The target was an archaeal protein annotated as a proteasome lid subunit RPN8/RPN11 containing a Jab1/MPN domain. The site comprised a helix face, neighboring strands and adjoining loops, with exposed hydrophobic side chains bordered by acidic ones. The binder was an antibody Fv. All structures and outcomes were computational predictions, and none was measured experimentally.

Target sequence: MNKNIEIEKGTLEFILEIGKSAYPKEMVGLLTTKDKVISDVILVPGTFTSEVNAIMRLDMLPVGMNVIGSVHSHPSGNTRPSEADKQMFSKNGKIHIITGSPFKWGDWSFYDKQAKEISLKVVEGDEDDTWSEEIKWLKENIEE

Starting Fv: VH: QITLKESGPTLVKPTQTLTLTCTVSGFSLTSKSVHWIRQPPGKALEWLGVISSGDDKYYNAAFMSRLTITKDNSKNQVVLTMNNMDPVDTATYYCAREKRKRGGFDYWGQGTLVTVSS VL: DIQMTQSPSSLSASVGDRVTITCKASQDIIRYLAWYQQKPGKAPKLLIYDASTRYTGVPDRFSGSGYGTDFTFTISSLQPEDIATYFCQQSLFLPLTFGQGTKLEIK

Here is the predicted structure of the unmutated complex.
Amino acid sequence: MNKNIEIEKGTLEFILEIGKSAYPKEMVGLLTTKDKVISDVILVPGTFTSEVNAIMRLDMLPVGMNVIGSVHSHPSGNTRPSEADKQMFSKNGKIHIITGSPFKWGDWSFYDKQAKEISLKVVEGDEDDTWSEEIKWLKENIEE
Amino acid sequence: QITLKESGPTLVKPTQTLTLTCTVSGFSLTSKSVHWIRQPPGKALEWLGVISSGDDKYYNAAFMSRLTITKDNSKNQVVLTMNNMDPVDTATYYCAREKRKRGGFDYWGQGTLVTVSS
Amino acid sequence: DIQMTQSPSSLSASVGDRVTITCKASQDIIRYLAWYQQKPGKAPKLLIYDASTRYTGVPDRFSGSGYGTDFTFTISSLQPEDIATYFCQQSLFLPLTFGQGTKLEIK
């Protein structure tokens, strides 16, 4: 199958920030797209958790939500899926992201529905709706 | 130059359906999310839901069974539909634009007071 | 839902006074906190976002601080035109939620 799904750089930066802030708890979120680009992460109360139980909550999506997949963090830094993760992936969504400590650029892995590791192209987002001051700060202070 | 304006009925009877239209100018509905927020008289603001630039819809669970948000990008309109109105739904209804993802609401409509009474 | 609790619910101060309003979130919201000013019969106006960043055109006397669950909004020198109700809002989790407001009056 031809893989056409891309991810905005700013969405990955947000995922890393939330993972870092939730540490040592797991963060869990839902991935949404615009024009086949993963462009947002939806967080609901209780998504900072110490256990995999957050994965079970992804099955209770409100009507009208258009979700392509999920993201969660492993405080250990190991971005490989657990057996519970693999079961959730097989039942929900097309694309899944696991991020991990220390939540630096590149501290993630992408998976398909079968928990096979995949690659997504990283693209720039809409220049009008900007993370620009935060992104500029991150670029200047993290890439040292 | 950026504006949002709510239009629709100001008086609705109990059990009737409310339909409000938010007409926007100065920005594209394909680049910004638009939210619906209400304020009962003398009370806190209540978030109702959003329609995103990518056409995703998210509703507050408290209203989800009777709430629909749609939009027409070419007409610059976002439409709120709320079924089975009750006097407790009396409020000023606003549409608002999100500054950036998670950055607050920088532009609001003037609001429209909707009274629900017999 | 994340509860946003403001304190005080109302206050009265003189022109030139330093005014402080607090907002507590029931759950860690990091820095995703905004402050609004609302005058009677008008829509809210955004003053502060990201807990401490002043929105464009907002006077320097308005400031915000905080991280996690505890946030503070300050008017360094109260002006007559600052009579309004002030609200905090968390923007990290859905549903988005607002504080109950703090009504500010001039003595």

Binder residues are marked HC for the heavy chain or LC for the light chain, and unmarked residues belong to the target. Numbering runs sequentially along each chain and follows no antibody scheme.

In the starting model, HC K101 and HC R102 of CDR-H3 formed salt bridges with target E8 and D40, respectively. CDR-L1 met the helix carrying F14, E17 and S21, CDR-L3 lay along the stretch from I42 to F48, and CDR-H2 reached K34, M65 and N66. Each mutant was built on and compared with the template, meaning the best design so far, initially the starting Fv.

## Mutant 1: HC D56->G + HC R102->I

This pair of substitutions ranked worse than the template. HC R102 in CDR-H3 had rested against F14, paired with D40 and hydrogen bonded to the V41 backbone. Isoleucine, with no polar group in its side chain, kept only the F14 contact. In CDR-H2, glycine gave up the contact of HC D56 with N66 and merely grazed G64.

The pose shifted, HC K101 traded its E8 salt bridge for one with D40, and contacts with K34 disappeared, although HC R100 reached E133 and E134. Losing the arginine's polar bonds was a plausible cause, but the two substitutions were not separated.

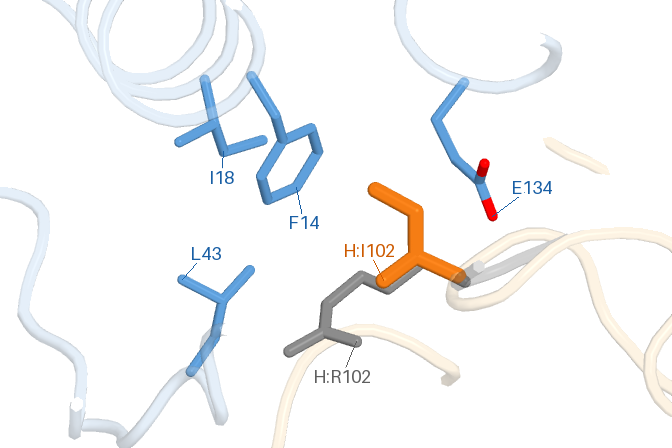
HC R102->I near target F14, I18 and L43, with the old binder laid onto the new pose, the old side chain in gray, the new one in orange and target residues in blue. Dashes in these pictures mark polar contacts in a single prediction; some don't hold up in repeat predictions, and the text doesn't count them.

## Mutant 2: HC G54->S + HC Y58->G

With both of these CDR-H2 substitutions, the mutant ranked about the same, and the template was kept. Serine settled against K34, which HC G54 had only brushed, while HC S53 lost its own K34 contact as the pose moved. Removing the HC Y58 ring ended its packing against I42 and M65. Either that packing mattered little or other changes offset its loss.

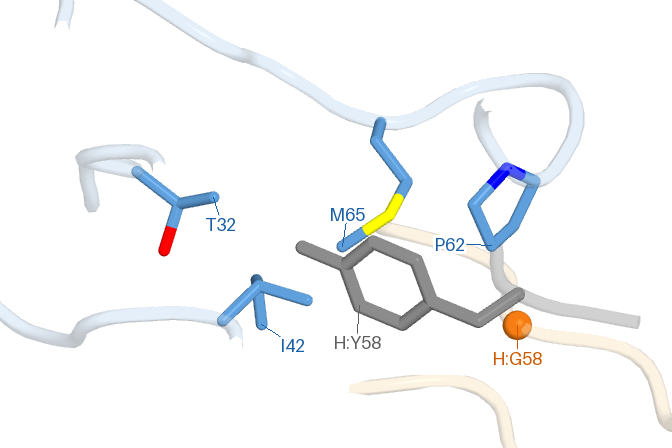
HC Y58->G beside target T32, I42, P62 and M65.

## Mutant 3: HC K32->R + HC K99->T

The combination ranked far worse. In the template, HC K32 in CDR-H1 had scarcely reached D128, and HC K99 in CDR-H3 had made no steady contact with the target. The mutant could not be placed on the target with confidence, and the old contacts did not explain so large a drop.

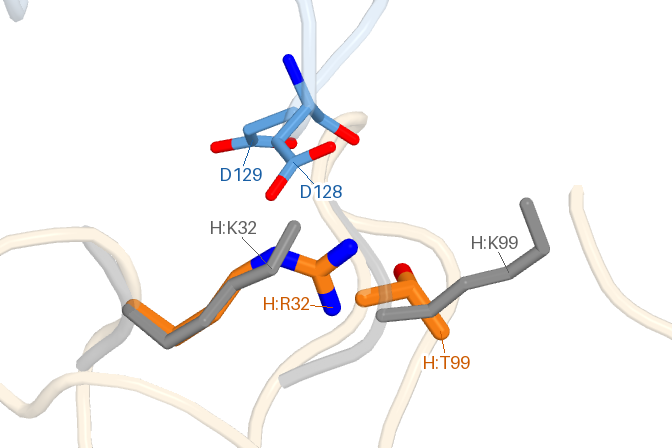
HC K32->R + HC K99->T laid onto the template's pose, with target D128 and D129.

## Mutant 4: LC I30->K + LC R31->Y

Changing these CDR-L1 neighbors gave a mutant that ranked far worse. LC I30 had lain against S21 and F48, and LC R31 had formed a salt bridge with E17. No reliable pose emerged, so any explanation rested on those earlier contacts. Lysine brought a charge to a partly hydrophobic spot, while tyrosine removed the charge that had complemented E17. Either could have been responsible.

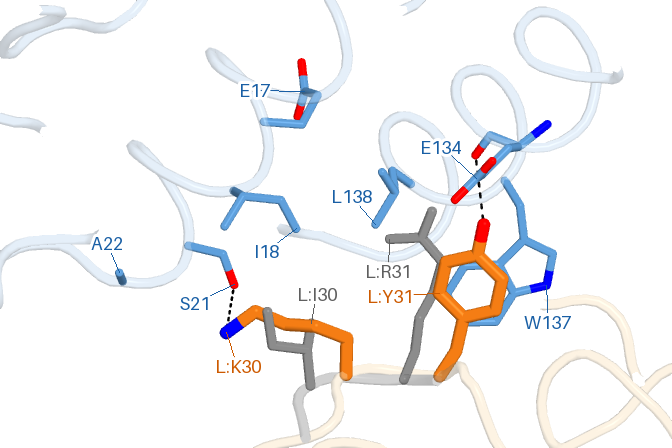
LC I30->K + LC R31->Y with target residues including E17, I18, S21 and E134.

## Mutant 5: HC K99->H + HC R102->Q

These CDR-H3 substitutions also ranked far worse, and the binding geometry was left uncertain. Glutamine can donate hydrogen bonds, but being neutral it could not reproduce the salt bridge between HC R102 and D40. Histidine probably removed another positive charge at HC 99, a position with no stable target contact. The damage could not be assigned to either substitution alone.

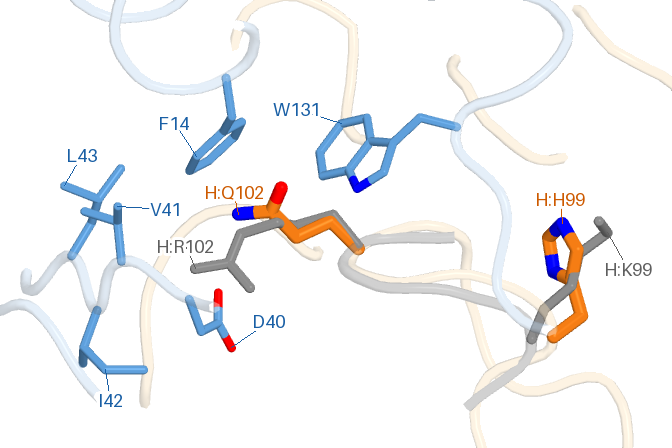
HC K99->H + HC R102->Q laid onto the template's pose, with target F14, D40, V41 and W131.

## Mutant 6: HC D56->E + LC F93->D

Against the template, this mutant ranked far worse. LC F93 in CDR-L3 had covered L43, V44, P45 and F48, while HC D56 had touched N66. The modeling found no convincing arrangement for the new complex. Burying aspartate against a hydrophobic patch would strip water from its charge without supplying a partner, which suggested one cause, although the longer acid at HC 56 may have contributed.

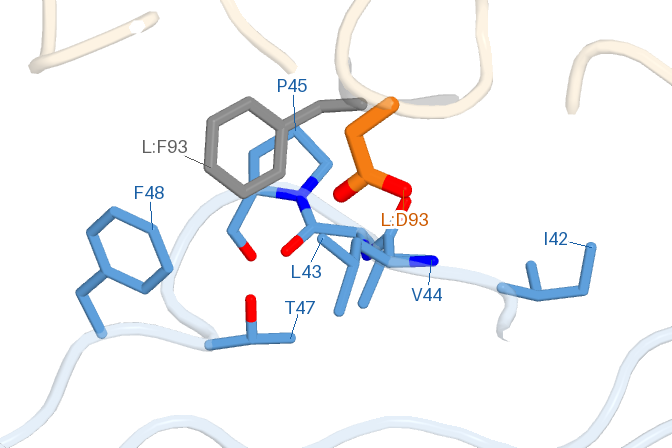
LC F93->D laid onto the template's pose, near target L43, V44, P45 and F48.

## Mutant 7: HC S31->L

Leucine at this CDR-H1 position left the ranking essentially unchanged and was not adopted. HC S31 had made only glancing contact with K34. The larger side chain extended toward D126 and D128 as well, but engaged none of them firmly, and HC S53 lost contact with K34. Extra hydrophobic bulk apparently had little to offer at this charged edge.

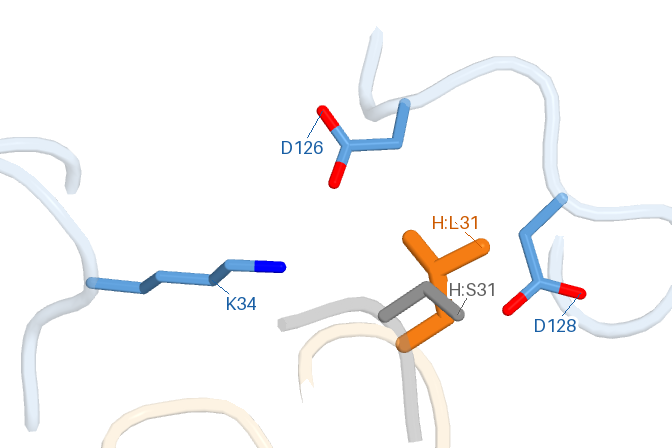
HC S31->L near target K34, D126 and D128.

## Mutant 8: HC K32->R

On its own, this substitution ranked about level with the template, which stayed in place. Arginine kept the positive charge and lay against D129, whereas lysine had just skimmed D128. HC Y58 also gained contact with P62.

The result helped interpret mutant 3. Since HC K32->R was tolerated alone, that drop pointed to HC K99->T or to the combination. HC K99 may have supported the shape or charge of CDR-H3 without touching the target, which would also fit mutant 5.

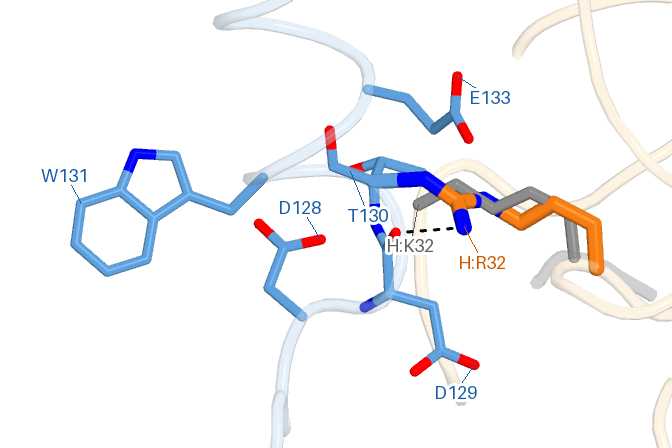
HC K32->R with target D128, D129, T130, W131 and E133.

## Mutant 9: HC T30->I

The isoleucine mutant ranked much the same and was not carried forward. HC T30 in CDR-H1 had hydrogen bonded to K34 through its backbone, and isoleucine kept that bond despite a shift in pose. A backbone contact can survive a change of side chain, which probably explained the tolerance.

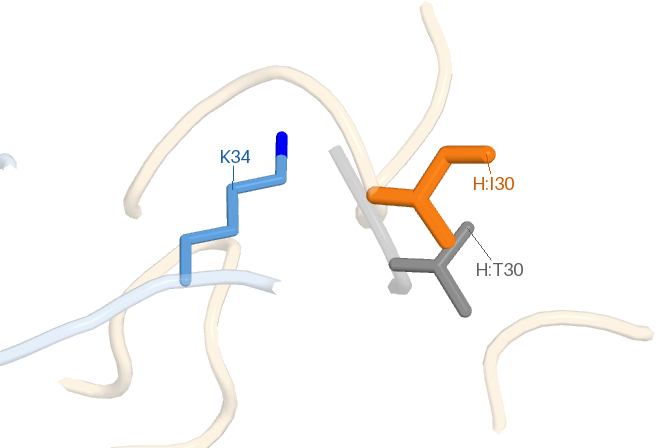
HC T30->I next to target K34.

## Mutant 10: HC D56->N

This mutant ranked better and became the template. Aspartate in CDR-H2 had simply rested against N66. In a shifted pose, asparagine hydrogen bonded to the backbones of T33 and N66 and to the N66 side chain, while packing against M65 and N66.

The two side chains are nearly the same size, but a carboxylate only accepts hydrogen bonds, whereas an amide also donates them. The neutral amide likely suited the target's backbone groups better and cost less to remove from water.

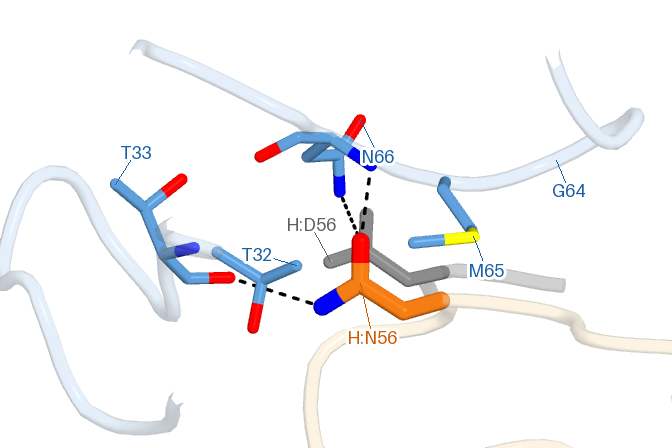
HC D56->N among target T32, T33, G64, M65 and N66.

## Mutant 11: HC R102->Y

Tyrosine ranked far worse than the new template's arginine. It preserved the F14 packing and the bond to the V41 backbone, but the D40 salt bridge became a hydrogen bond. Elsewhere, HC S53 parted from K34 and HC N56 from M65. Because so much of the local contact survived, the result suggested that the positive charge facing D40 was important.

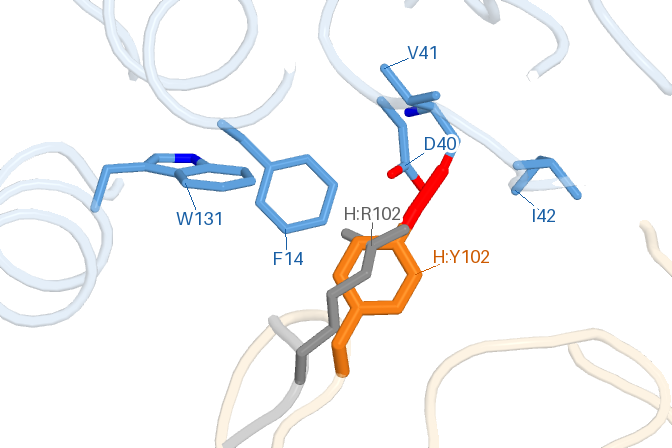
HC R102->Y with target F14, D40, V41, I42 and W131.

## Mutant 12: HC Y58->P + LC F93->A

Replacing both aromatic residues made little difference to the ranking, so the template was retained. HC Y58 had contacted P62 and M65, and proline only grazed M65. LC F93 had covered L43, V44 and P45, and alanine hardly reached L43. As the pose moved, HC N56 exchanged packing against N66 for T32, LC I2 left P45, and LC L94 left I42.

Neither ring appeared essential. In hindsight, the drop in mutant 6 more likely arose from the acidic residues introduced than from the missing phenylalanine.

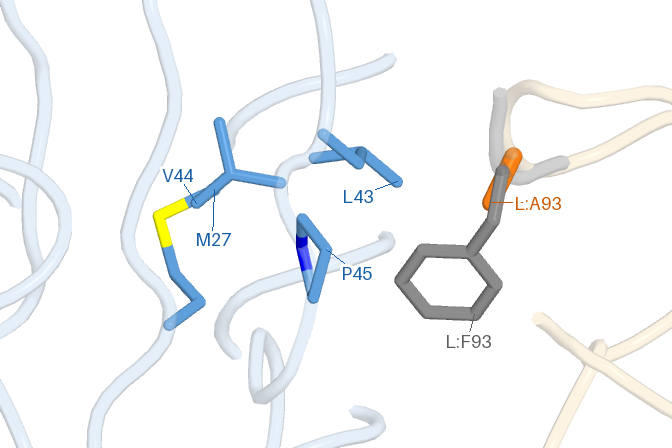
LC F93->A near target M27, L43, V44 and P45.

## Mutant 13: HC R100->V + LC F93->V

The double valine mutant ranked better, and both substitutions joined HC N56 in the template. HC R100 in CDR-H3 had only brushed T130, whereas valine nestled against T130, W131 and S132. In CDR-L3, valine maintained the contacts with L43, V44 and P45.

HC S53 gained a hydrogen bond to D129, HC K101 shifted its packing from D40 to D129, and HC N56 moved from M65 to T32, while LC I2 lost P45. A compact, branched residue at HC 100 may have let the target loop around W131 lie closer to CDR-H3, but this mutant alone could not apportion the credit.

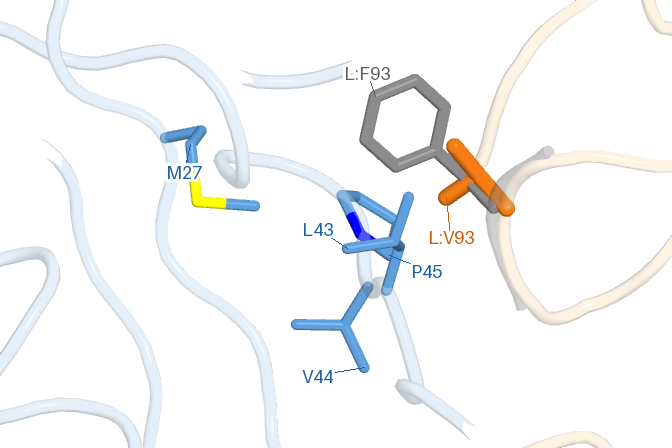
LC F93->V beside target M27, L43, V44 and P45.

## Mutant 14: LC Y32->T

With threonine at this CDR-L1 position, the design ranked far worse. LC Y32 had packed against F14 and E17 and hydrogen bonded to E17. The mutant yielded no trustworthy pose. Threonine retains a hydroxyl, but it was probably too short to reach E17 and lacked a ring to cover the helix face.

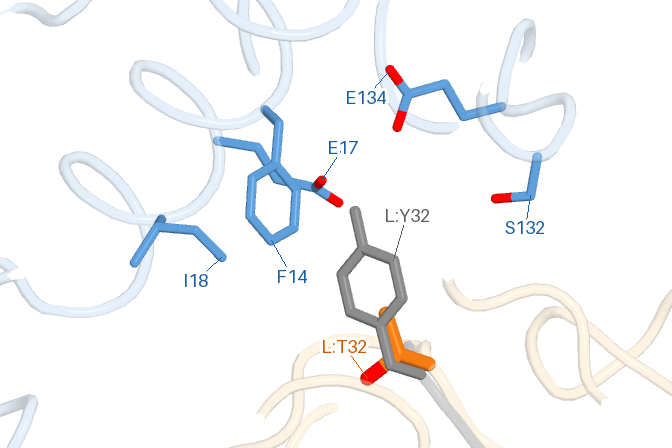
LC Y32->T laid onto the template's pose, with target F14, E17, I18, S132 and E134.

## Mutant 15: HC G54->S

Made alone on this template, the substitution ranked far worse. Glycine had lightly touched T33 and K34, and serine added a hydrogen bond to the T33 backbone. However, HC S53 lost both its K34 packing and its D129 bond, and HC N56 lost contact with T32.

The same substitution had been tolerated in mutant 2, alongside HC Y58->G and before the D129 and T32 contacts had formed. Its cost therefore seemed to depend on context, with glycine perhaps permitting the CDR-H2 arrangement that the newer contacts required.

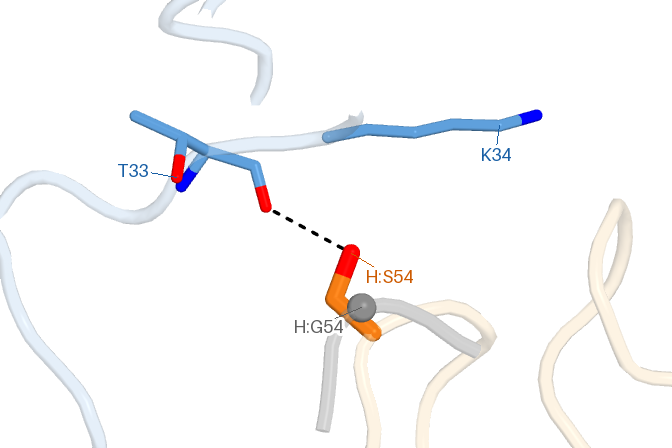
HC G54->S beside target T33 and K34.

## Mutant 16: LC V93->F

Restoring phenylalanine gave a mutant that ranked about equal to the template, so valine stayed. The ring kept the contacts with L43, V44 and P45 and added F48, and LC I2 regained P45, all without evident benefit. This reversion separated the substitutions of mutant 13: the gain survived without LC V93, pointing to HC R100->V as its main source.

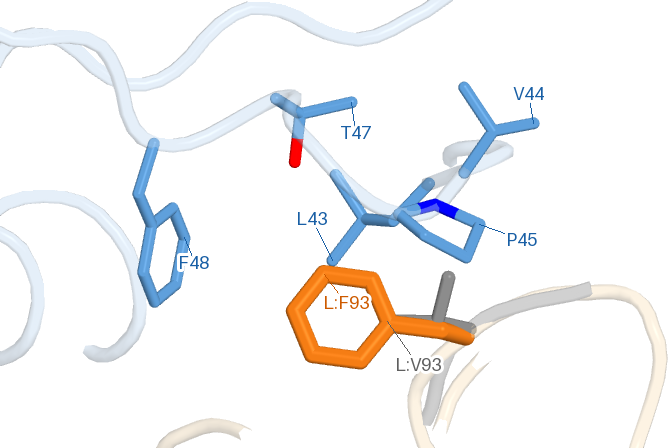
LC V93->F with target L43, V44, P45, T47 and F48.

## Mutant 17: HC R102->G

Without the arginine side chain, the mutant ranked far worse. HC R102 had packed against F14 and W131 while bonding to D40 and the V41 backbone, and glycine held no lasting contact. In a shifted pose, HC K101 took over the interactions with F14, D40 and V41, but HC K32, HC S53 and HC V100 lost their respective contacts with D128, D129 and T130. Lysine seemingly filled the vacancy only at the expense of the neighboring interface.

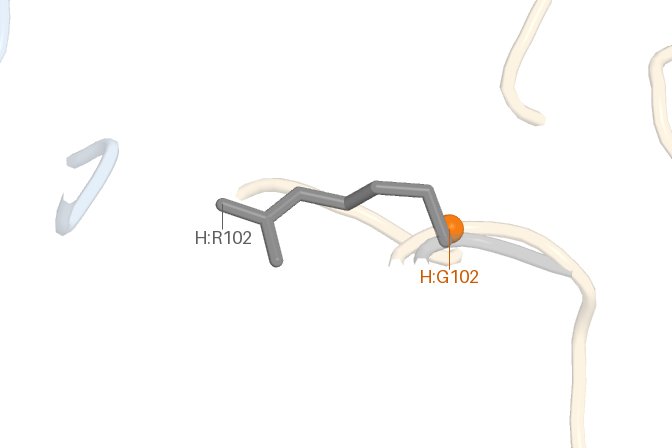
HC R102->G with the old binder laid onto the new pose and no target residue close enough to be drawn.

## The resulting design

The best design was mutant 13, carrying HC D56->N + HC R100->V + LC F93->V. It ranked far better than the starting Fv, and its interface was predicted with moderate confidence.

Final Fv: VH: QITLKESGPTLVKPTQTLTLTCTVSGFSLTSKSVHWIRQPPGKALEWLGVISSGDNKYYNAAFMSRLTITKDNSKNQVVLTMNNMDPVDTATYYCAREKVKRGGFDYWGQGTLVTVSS VL: DIQMTQSPSSLSASVGDRVTITCKASQDIIRYLAWYQQKPGKAPKLLIYDASTRYTGVPDRFSGSGYGTDFTFTISSLQPEDIATYFCQQSLVLPLTFGQGTKLEIK

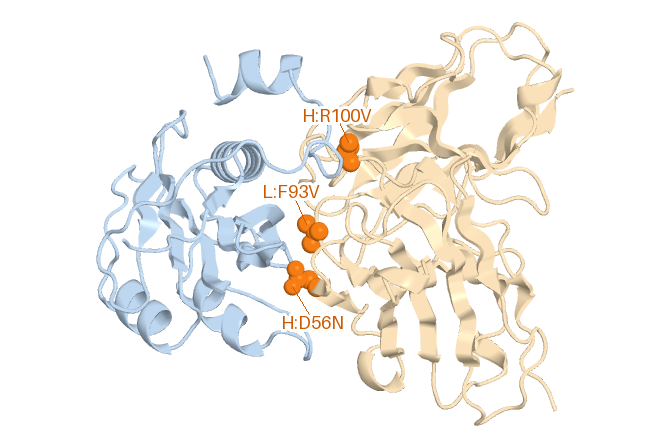
The whole final complex, with the target in pale blue, the binder in pale orange and the side chains that differ from the start as orange spheres.

The predictions favored a binder anchored by arginine at HC 102, whose charge met D40 while its long side chain packed against F14 and W131. Every mutant that replaced it ranked lower. The predictions also favored tyrosine at LC 32, against F14 and E17. The gains appeared to come from a neutral amide at HC 56, bonding to the T33 and N66 backbones, and a compact hydrophobic residue at HC 100, against T130 to S132. HC K101, paired with E8, and LC L92 and LC L94, along L43, also carried the modeled interface but were never varied.

LC 93 accepted nonpolar side chains of different sizes, and the substitutions tried singly at HC 30 to 32 made little difference. The predictions argued against removing the charge at HC 102, shortening LC Y32, or replacing HC G54 with serine in the final CDR-H2. With less certainty, because the evidence came from paired substitutions, they also favored keeping HC K99, a hydrophobic LC 30 and a positive LC 31, and avoiding an acid at LC 93.